# An antibody Fv against a type II secretion system protein

The binder covers a surface of this Eubacteriales type II secretion system protein that joins an edge of β-sheet to a neighbouring helix and loops. Exposed aromatic rings lie among acidic side chains.

Target sequence: MKRARERRRGLYVTAFVCLASAAAFVWGTAGIAGQVDEQQALTLERAIERAVVTCYALEGQYPPTLDYIREYYGVVIDQERYDVFYDVFAQNVMPSVTVAQRGDTP

Starting binder: VH: EVQLVESGGGLVQPGGSLRLSCAASGFTFRRYYMHWVRQAPGKGLEWVASINPYTGNTYYADSVKGRFTISADTSKNTAYLQMNSLRAEDTAVYYCARSLSPDTTPYLDYWGQGTLVTVSS VL: DIQMTQSPSSLSASVGDRVTITCRASQSFYFGVAWYQQKPGKAPKLLIYSADKLQSGVPSRFSGSRSGTDFTLTISSLQPEDFATYYCQQHSYGNLFTFGQGTKVEIK

Backbone model:
């Protein structure tokens, strides 16, 4: 009788630990996903900036549009997740690049 | 429904000042560039100024640099054009317009109905 | 400064006619253009963007094309509501926008 009750208590403790571990894993993966999104936005901004500087070094002028950067410098922009503000003033003036996450709206 | 409503036009003497307003509704204001385009009576369209309401960056036609200032108040969803040192050649209907998309391609998909500015002695 | 030269400055046409308007950039550039329709007393309305893309809600009789620095707006079968003034627009370095001088399409 005592051995059976101790096994049942051990099973309950094991089940609780498994559920708590699964919950911690879900929580941890959700947190990591949020940090990855923020880092991807920063990575995109830097990739655009590098393409802009590379374009100036190779062609003697800055890219005229964001589409030029996509086509000739291979920058991939997820427009469902990001708004990219690419402000061009003149051929020989460094453009302003700002990457904003689109709001959490669908 | 996207709406842009201009106000503040009127009659002003040369050298005077006016402030135009463009009240925006029906879209997320800070995601779109805002523009002012003018049309003198019987003439074509002329771009005047643009603003990125998210970054605050501003752009001006050479004909208005140093005299006009574009601004935006994202809390009021409103763009402004402060016009100083007005000249007779600034007489026009002033339209505000929005970019088609939030990128740097300035195609204007929505326009206000315009406000008339008359600069006359 | 970049200029957009529109031709013709005006034209007369009948309902059902094919109408072609041309906009030429003063220099060779990698820009698309937009086409706008404006009726008297009204704000302009976007028809075509990026040289050949039709704006939502615009009838399919409107089309755009590009050949080098020449951009063309075509109305395949002119309708009574199409009598208006048409403007091309592009942006270039140093200026965000440059509009053509306009083409007035009138009833014959």
């Amino acid at each position: 009788m005592k051995r059976a009750r101790e096994r049942r208590r051990g099973l309950y403790v094991t089940a609780f630990v498994c559920l708590a571990s699964a919950a911690a894993f879900v929580w941890g993966t959700a947190g990591i996903a949020g940090q990855v999104d923020e880092q991807q936005a920063l990575t995109l901004e830097r990739a655009i900036e590098r393409a802009v500087v590379t374009c100036y070094a190779l062609e003697g002028q800055y890219p005229p549009t964001l589409d030029y950067i996509r086509e000739y410098y291979g920058v991939v922009i997820d427009q469902e997740r990001y708004d990219v503000f690419y402000d061009v003033f003149a051929q020989n003036v460094m453009p302003s690049v700002t990457v904003a996450q689109r709001g959490d709206t669908p | 429904e996207v709406q842009l409503v201009e106000s503040g036009g009127g009659l002003v003497q040369p050298g005077g000042s006016l402030r135009l307003s463009c009240a925006a509704s029906g879209f997320t204001f800070r995601r779109y560039y805002m523009h002012w385009v003018r049309q003198a009576p019987g003439k074509g369209l002329e771009w005047v100024a643009s603003i990125n309401p998210y970054t605050g960056n501003t752009y001006y036609a050479d004909s208005v640099k140093g005299r006009f200032t574009i601004s935006a108040d994202t809390s009021k969803n409103t763009a402004y054009l402060q016009m100083n040192s007005l000249r007779a050649e600034d007489t026009a209907v002033y339209y505000c317009a929005r970019s088609l998309s939030p990128d740097t391609t300035p195609y204007l998909d929505y326009w206000g109905q315009g406000t008339l500015v008359t600069v006359s002695s | 400064d970049i200029q957009m030269t529109q031709s013709p400055s005006s034209l007369s046409a009948s309902v059902g006619d094919r109408v072609t308007i041309t906009c030429r950039a003063s220099q060779s550039f990698y820009f698309g253009v937009a086409w706008y329709q404006q009726k008297p007393g009204k704000a302009p309305k976007l028809l075509i963007y990026s040289a050949d893309k039709l704006q939502s809600g615009v009838p399919s009789r409107f089309s755009g094309s590009r050949s080098g620095t020449d951009f063309t707006l075509t109305i395949s079968s002119l309708q009574p509501e199409d009598f208006a003034t048409y403007y091309c627009q592009q942006h270039s370095y140093g200026n965000l926008f440059t509009f053509g001088q306009g083409t007035k399409v009138e009833i014959k």

Heavy-chain residues carry H:, light-chain residues L:, and target residues no prefix; numbering runs sequentially along each chain. At the outset, the heavy chain covers the strand bearing Asp83, Phe85 and Asp87, while the light chain meets the loops around Pro64 and Phe89. All structures and binding effects here are model predictions, and experiments might disagree.

## The heavy-chain loops and their light-chain neighbours

Variant 1 makes H:L100P, H:P102G and H:D103Y in CDR-H3. H:Leu100 has no stable contact, H:Pro102 rests on Asp83, and H:Asp103 grazes Leu66, Gln79 and Val84. This variant is a stronger predicted binder than the start and becomes the running best. H:Tyr103 lies against Leu66, Ile77 and Gln79 and forms a backbone hydrogen bond with Asp67, while H:Ser101 reaches Phe85. A ring plausibly suits this partly hydrophobic patch better than a carboxylate, though the proline and glycine may help by reshaping the loop.

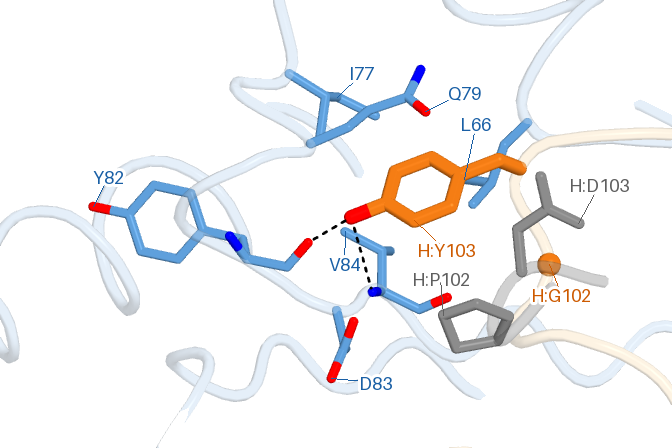
H:D103Y and H:P102G near Leu66, Ile77 and Gln79, with old side chains gray, new ones orange and target residues blue. Here and below, any dashes link polar atoms that lie close in one sampled model; only those that persist from model to model count as bonds in the text.

Consider variant 2: H:R30G, H:Y54R and H:Y59Q. H:Arg30 touches Pro106; H:Tyr54 covers Phe85, Thr98 and Ala100; H:Tyr59 contacts Phe89 and hydrogen-bonds to Asp87. Relative to the running best, predicted affinity is lowered. H:Gly30 and H:Gln59 find backbone hydrogen bonds to Pro106 and Val88, but position 59 loses Asp87 and H:Arg54 loses Thr98. The new bonds apparently fail to repay those losses.

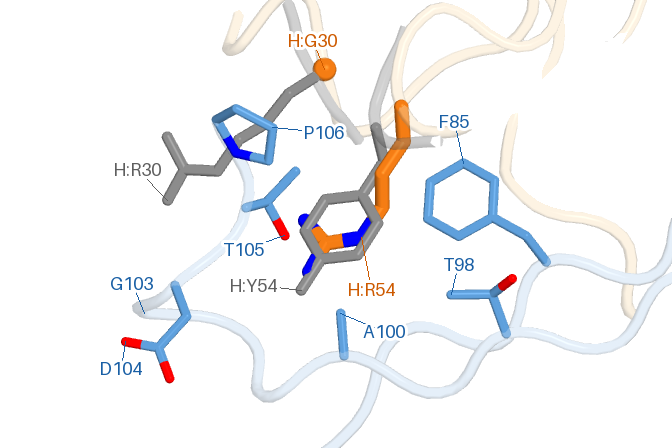
H:Y54R and H:R30G beside Phe85, Thr98, Ala100 and Pro106.

Variant 3 combines H:R30F, H:G102V, H:Y103V and L:G94V. H:Arg30 and H:Tyr103 sit as described, H:Gly102 brushes Val84 and its neighbours, and L:Gly94 skims the Phe89 loop. For predicted binding, the combination is very harmful. No reliable pose emerges, so explanations are tentative: valine may crowd the glycine sites and cannot match the tyrosine's reach.

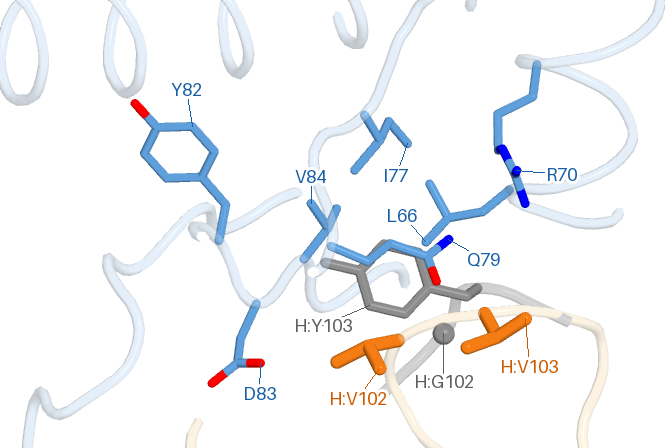
H:Y103V and H:G102V with Leu66, Ile77, Gln79 and Val84.

Variant 4 carries H:Y33H, L:Y30R and L:F31Y. H:Tyr33 lies on Phe85 and hydrogen-bonds to Asp87 and the Tyr86 backbone; L:Tyr30 touches Tyr68, and L:Phe31 touches Pro64 and Thr65. Compared with the running best, it produces looser modelled binding. L:Arg30 gains a salt bridge with Glu59, but L:Tyr31 loses Thr65, and H:His33 keeps only the Asp87 bond. H:Asn52 also leaves Phe85, so uncovering that ring may outweigh the added charge pairing.

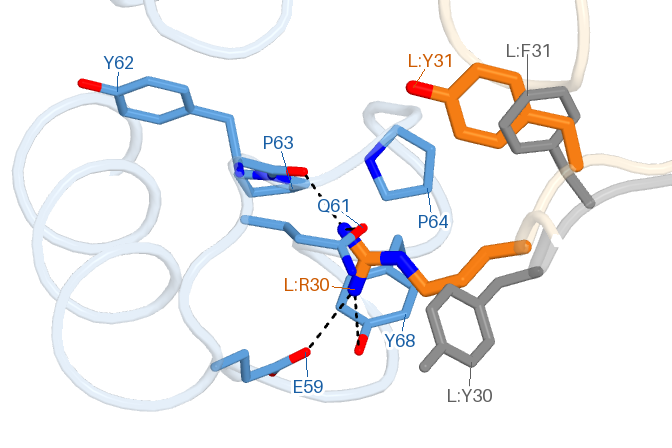
L:Y30R and L:F31Y near Glu59, Pro64 and Tyr68, with the old binder laid onto the new pose.

Variant 5 pairs H:R31N with L:S92K. H:Arg31 forms a salt bridge with Asp83, although it lies near the like-charged Arg102; L:Ser92 just reaches Val88. This variant is a weaker predicted binder, and its placement is uncertain. Removing the salt bridge could be responsible, as could fitting a long lysine into CDR-L3.

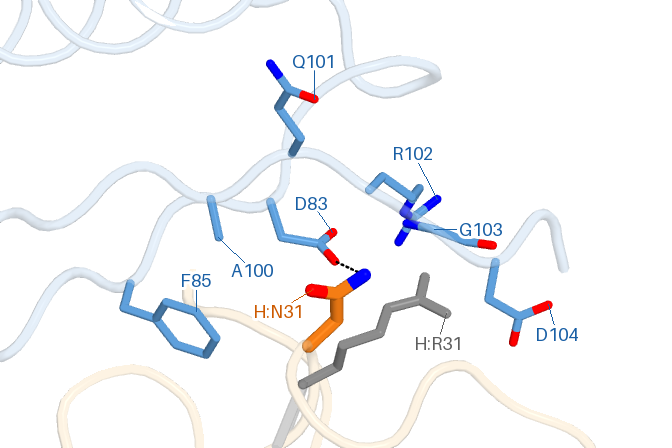
H:R31N near Asp83, Phe85 and Arg102.

Consider variant 6, H:N57Y with H:S101A. H:Asn57 hydrogen-bonds to Asp87, and H:Ser101 touches Phe85. Predicted affinity is raised, and both mutations join the running best. H:Tyr57 spreads across Asp87, Phe89 and Ser96, while H:Ala101 contacts Asp83 as well as Phe85. H:Tyr103 adds a hydrogen bond to Gln79, and H:Thr105 engages Thr65 and Asp67. Broader coverage of the sheet probably compensates for the asparagine's bond, though neither mutation is tested alone.

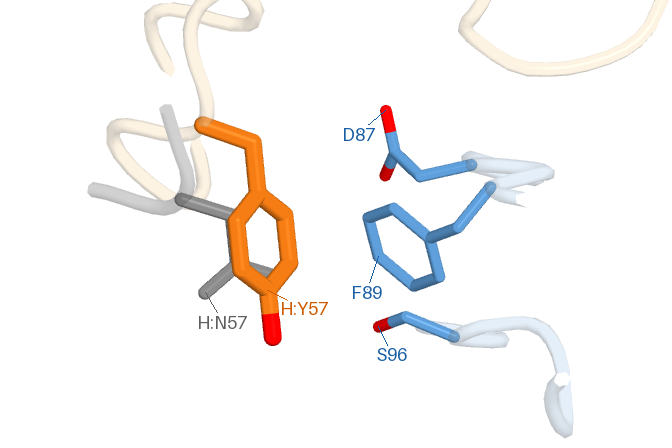
H:N57Y with Asp87, Phe89 and Ser96.

## The light-chain rim and the central strand

Variant 7 introduces H:T55D, L:F29N and L:Y93W. H:Thr55 grazes Asp87 and Thr98; L:Phe29 rests on Gln61, Pro64 and Tyr68; L:Tyr93 lies between Pro64 and the Val88 loop, hydrogen-bonding to the Tyr62 backbone. For predicted binding, the set is harmful. H:Asp55 puts negative charge near Asp87, L:Asn29 loses steady contact, and L:Trp93 gains Phe89 but gives up the hydrogen bond. Any of these mutations could contribute.

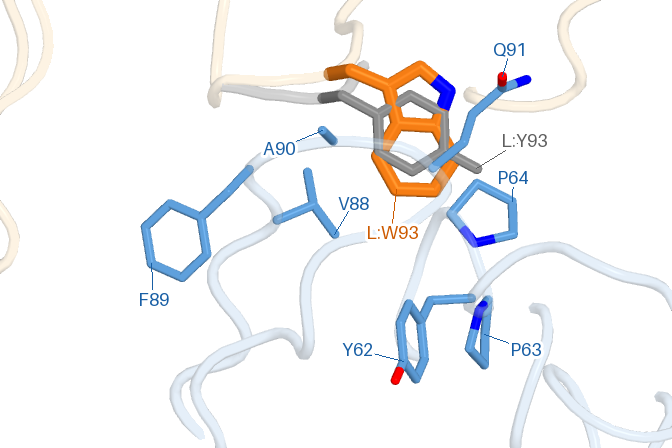
L:Y93W among Tyr62, Pro64, Val88 and Phe89.

Variant 8 makes H:Y33R, H:Y57N, H:A101S and H:Y103D. The old residues at 33 and 101 flank Phe85, H:Tyr57 covers Phe89, and H:Tyr103 fills the Leu66 patch. The result is far looser modelled binding than the running best, with no dependable pose. Three mutations reverse earlier accepted changes, and stripping several rings at once likely removes too much packing surface.

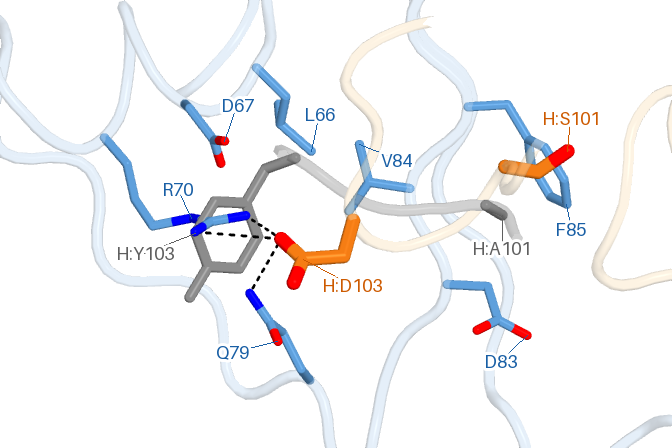
H:Y103D and H:A101S near Leu66, Gln79, Asp83 and Phe85.

Variant 9 brings H:Y33A, H:N52L, H:Y54L and L:N95F. All three heavy-chain residues touch Phe85, H:Asn52 also hydrogen-bonds to Asp87, and L:Asn95 pairs backbone to backbone with Val88. This is a much weaker predicted binder, which cannot be placed confidently. Alanine probably leaves a gap beside Phe85, and a leucine side chain cannot hydrogen-bond to Asp87.

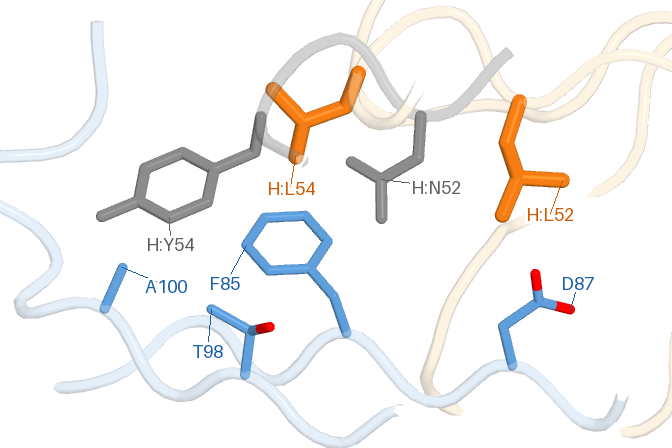
H:Y54L and H:N52L beside Phe85, Asp87 and Thr98.

Consider variant 10: H:Y54D, H:Y59I, H:G102N and L:S92T. The tyrosines contact Phe85 and Asp87 respectively, H:Gly102 makes a backbone hydrogen bond with Val84, and L:Ser92 brushes Pro64 and Val88. Predicted affinity is sharply lowered. Without a trustworthy pose the cause stays open; candidates include added acid near an acidic strand, loss of the H:Tyr59 hydroxyl, and crowding at position 102.

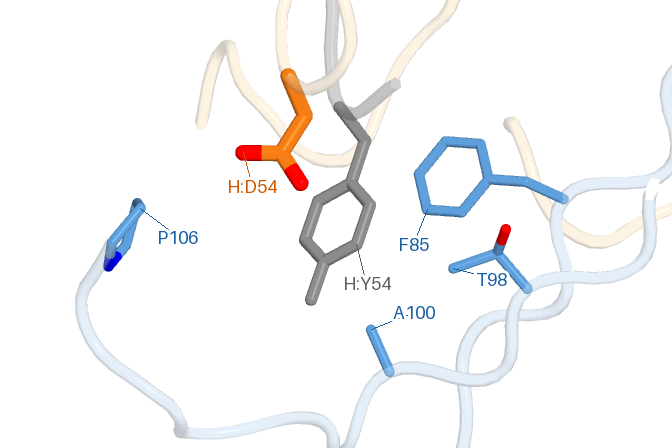
H:Y54D near Phe85, Thr98 and Ala100, with the variant laid onto the earlier design's pose.

Variant 11 combines H:T55G, L:F29S and L:G32P. H:Thr55 sits lightly by Asp87, L:Phe29 covers Pro64 and Tyr68, and L:Gly32 grazes Asp67. For computed binding, these mutations are harmful. Positions 55 and 29 make no steady contact, L:Pro32 skims Thr65, and the pose shifts, costing H:Tyr103 its hydrogen bonds. A smaller, stiffer CDR-L1 may disturb how the whole Fv sits.

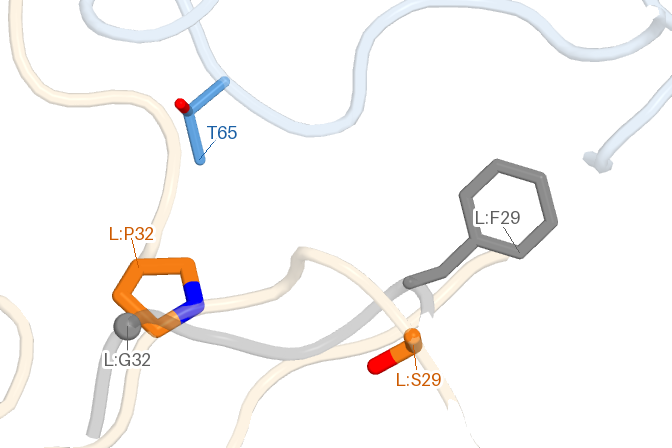
L:F29S and L:G32P near Thr65, with the old binder laid onto the new pose.

## CDR-H2 and the loops beside the helix

Variant 12 is H:Y59I alone, replacing the ring that contacts Phe89 and hydrogen-bonds to Asp87. Compared with the running best, it produces far looser predicted binding. H:Ile59 makes no stable contact, and H:Tyr57, H:Ala101 and H:Tyr103 each lose an interaction. Hydrophobicity alone is evidently insufficient: this site seems to need tyrosine's reach and polar tip. The mutation could also account for much of variant 10's decline.

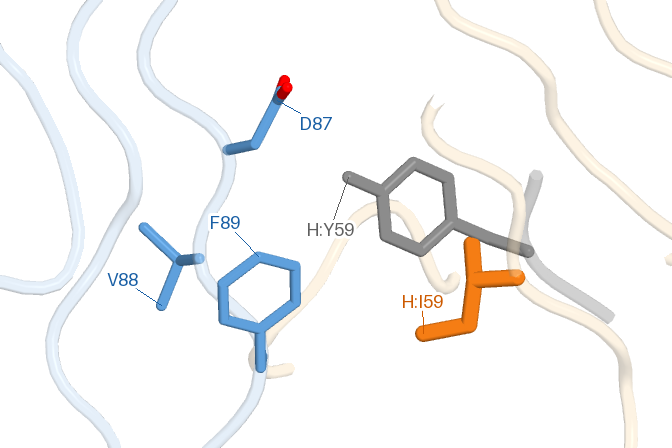
H:Y59I with Asp87, Val88 and Phe89.

Variant 13 makes H:P100K, H:Y103D and H:P106I. H:Pro100 has no steady partner, H:Pro106 grazes Thr65, and H:Tyr103 contacts Leu66, Arg70, Ile77 and Gln79. This variant is a much weaker modelled binder. H:Asp103 only brushes Leu66, the other new residues make no stable contact, and H:Thr105 releases Asp67. Emptying the patch is a likely cause, perhaps compounded by a changed loop shape.

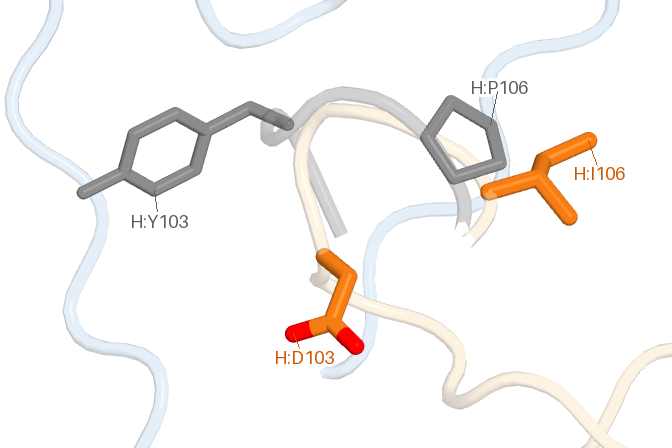
H:Y103D and H:P106I, with the old binder laid onto the new pose and no target residue close enough to draw.

Consider variant 14, H:Y54V with L:G32S. H:Tyr54 spans Phe85, Thr98 and Ala100, while L:Gly32 lightly meets Asp67. Predicted affinity is neither appreciably raised nor lowered, so the running best stands. H:Val54 retains only Phe85, and L:Ser32 has no steady contact. The tyrosine's outer contacts therefore appear dispensable.

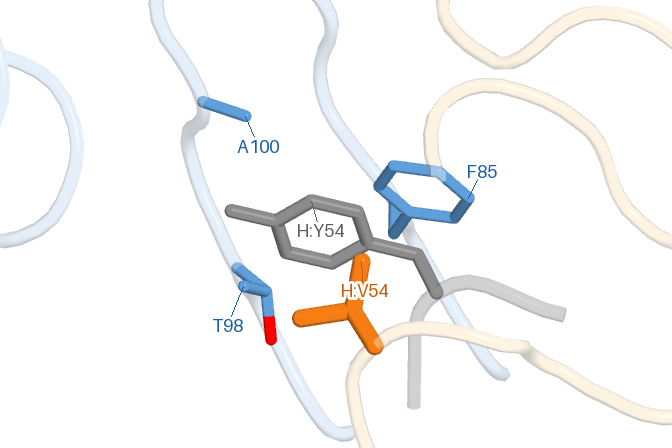
H:Y54V beside Phe85, Thr98 and Ala100.

Variant 15 repeats H:Y54V and L:G32S, adding H:P106G and L:L96I. H:Pro106 skims Thr65, and L:Leu96 has no stable target contact. For predicted binding, the combination is beneficial, and all four enter the running best. Neither H:Gly106 nor L:Ile96 steadily touches the target, yet H:Tyr103 now contacts Asp67 and hydrogen-bonds to the Ile77 backbone. Comparison with variant 14 points to the added pair, which may let CDR-H3 settle differently.

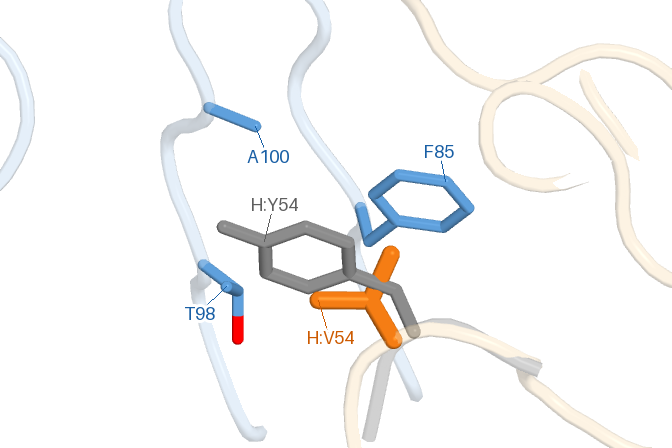
H:Y54V in this combination, with Phe85, Thr98 and Ala100.

Variant 16 is L:V33L, at a CDR-L1 position with no steady target contact. It produces tighter modelled binding and becomes the running best. L:Leu33 also stays off the target, but L:Tyr30 trades its hydrogen bond to Glu59 for one to Asp67 and reaches Tyr72. H:Ala101 regains Asp83, while H:Tyr33 and H:Tyr103 each lose a bond to target backbone. The effect looks indirect, perhaps through repacking beneath the loop.

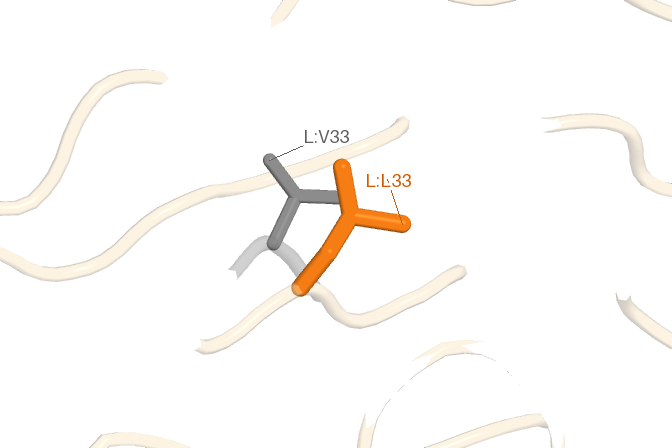
L:V33L, with no target residue close enough to draw.

Variant 17 is H:N52F, replacing an asparagine that touches Phe85 and hydrogen-bonds to Asp87. As a variant of the running best, it is a far weaker predicted binder and is dropped. H:Phe52 keeps Phe85 but loses Asp87; H:Val54 leaves Phe85, and L:Tyr30 loses Asp67 and Tyr68. The ring probably crowds its neighbours while depriving the carboxylate of a partner.

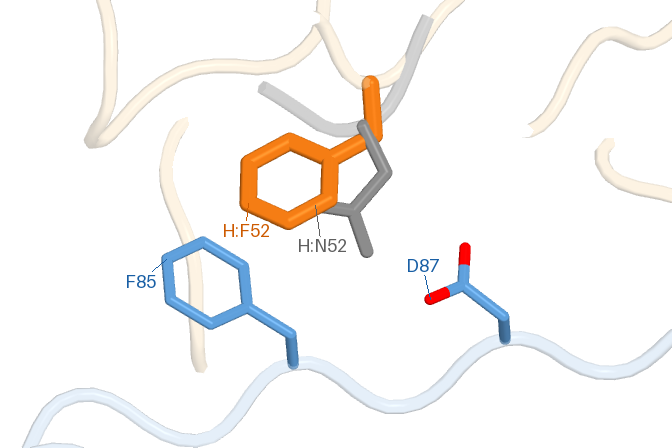
H:N52F beside Phe85 and Asp87.

## What this surface asks of a binder

The best design overall is variant 16, which has a confidently modelled interface and is predicted to bind far better than the start.

Final binder: VH: EVQLVESGGGLVQPGGSLRLSCAASGFTFRRYYMHWVRQAPGKGLEWVASINPVTGYTYYADSVKGRFTISADTSKNTAYLQMNSLRAEDTAVYYCARSPAGYTTGYLDYWGQGTLVTVSS VL: DIQMTQSPSSLSASVGDRVTITCRASQSFYFSLAWYQQKPGKAPKLLIYSADKLQSGVPSRFSGSRSGTDFTLTISSLQPEDFATYYCQQHSYGNIFTFGQGTKVEIK

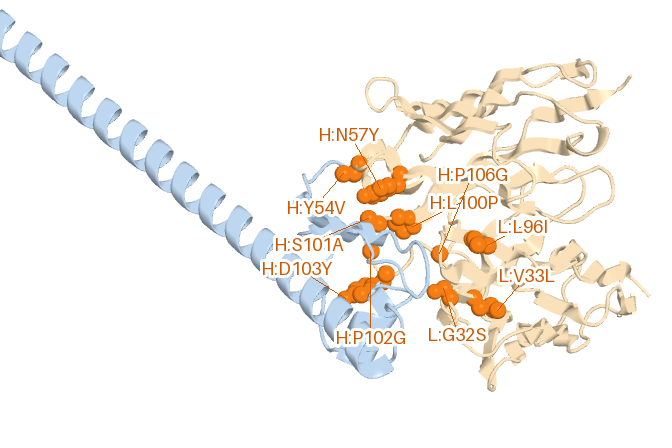
The whole final complex, with the target pale blue, the binder pale orange and side chains that differ from the start as orange spheres.

The predictions favor hydrogen-bond donors around Asp87, with H:Asn52 and H:Tyr59 best supported by single mutations. They favor enclosing Phe85 with H:Tyr33 and compact nonpolar residues such as H:Ala101 and H:Val54. Evidence from combined mutations supports H:Tyr57 over Phe89, H:Tyr103 on the Leu66–Ile77–Gln79 patch, and H:Arg31 opposite Asp83.

The favored design keeps glycines at H:102 and L:94, where backbone meets backbone, and tyrosines at L:30 and L:93 around Pro64. Supporting positions such as L:33 deserve attention even without direct contact. The predictions argue against purely hydrophobic replacements for Asp87's partners and, less conclusively, against added acids near the strand, shrinking H:Tyr103 or L:Phe29, and enlarging those glycines.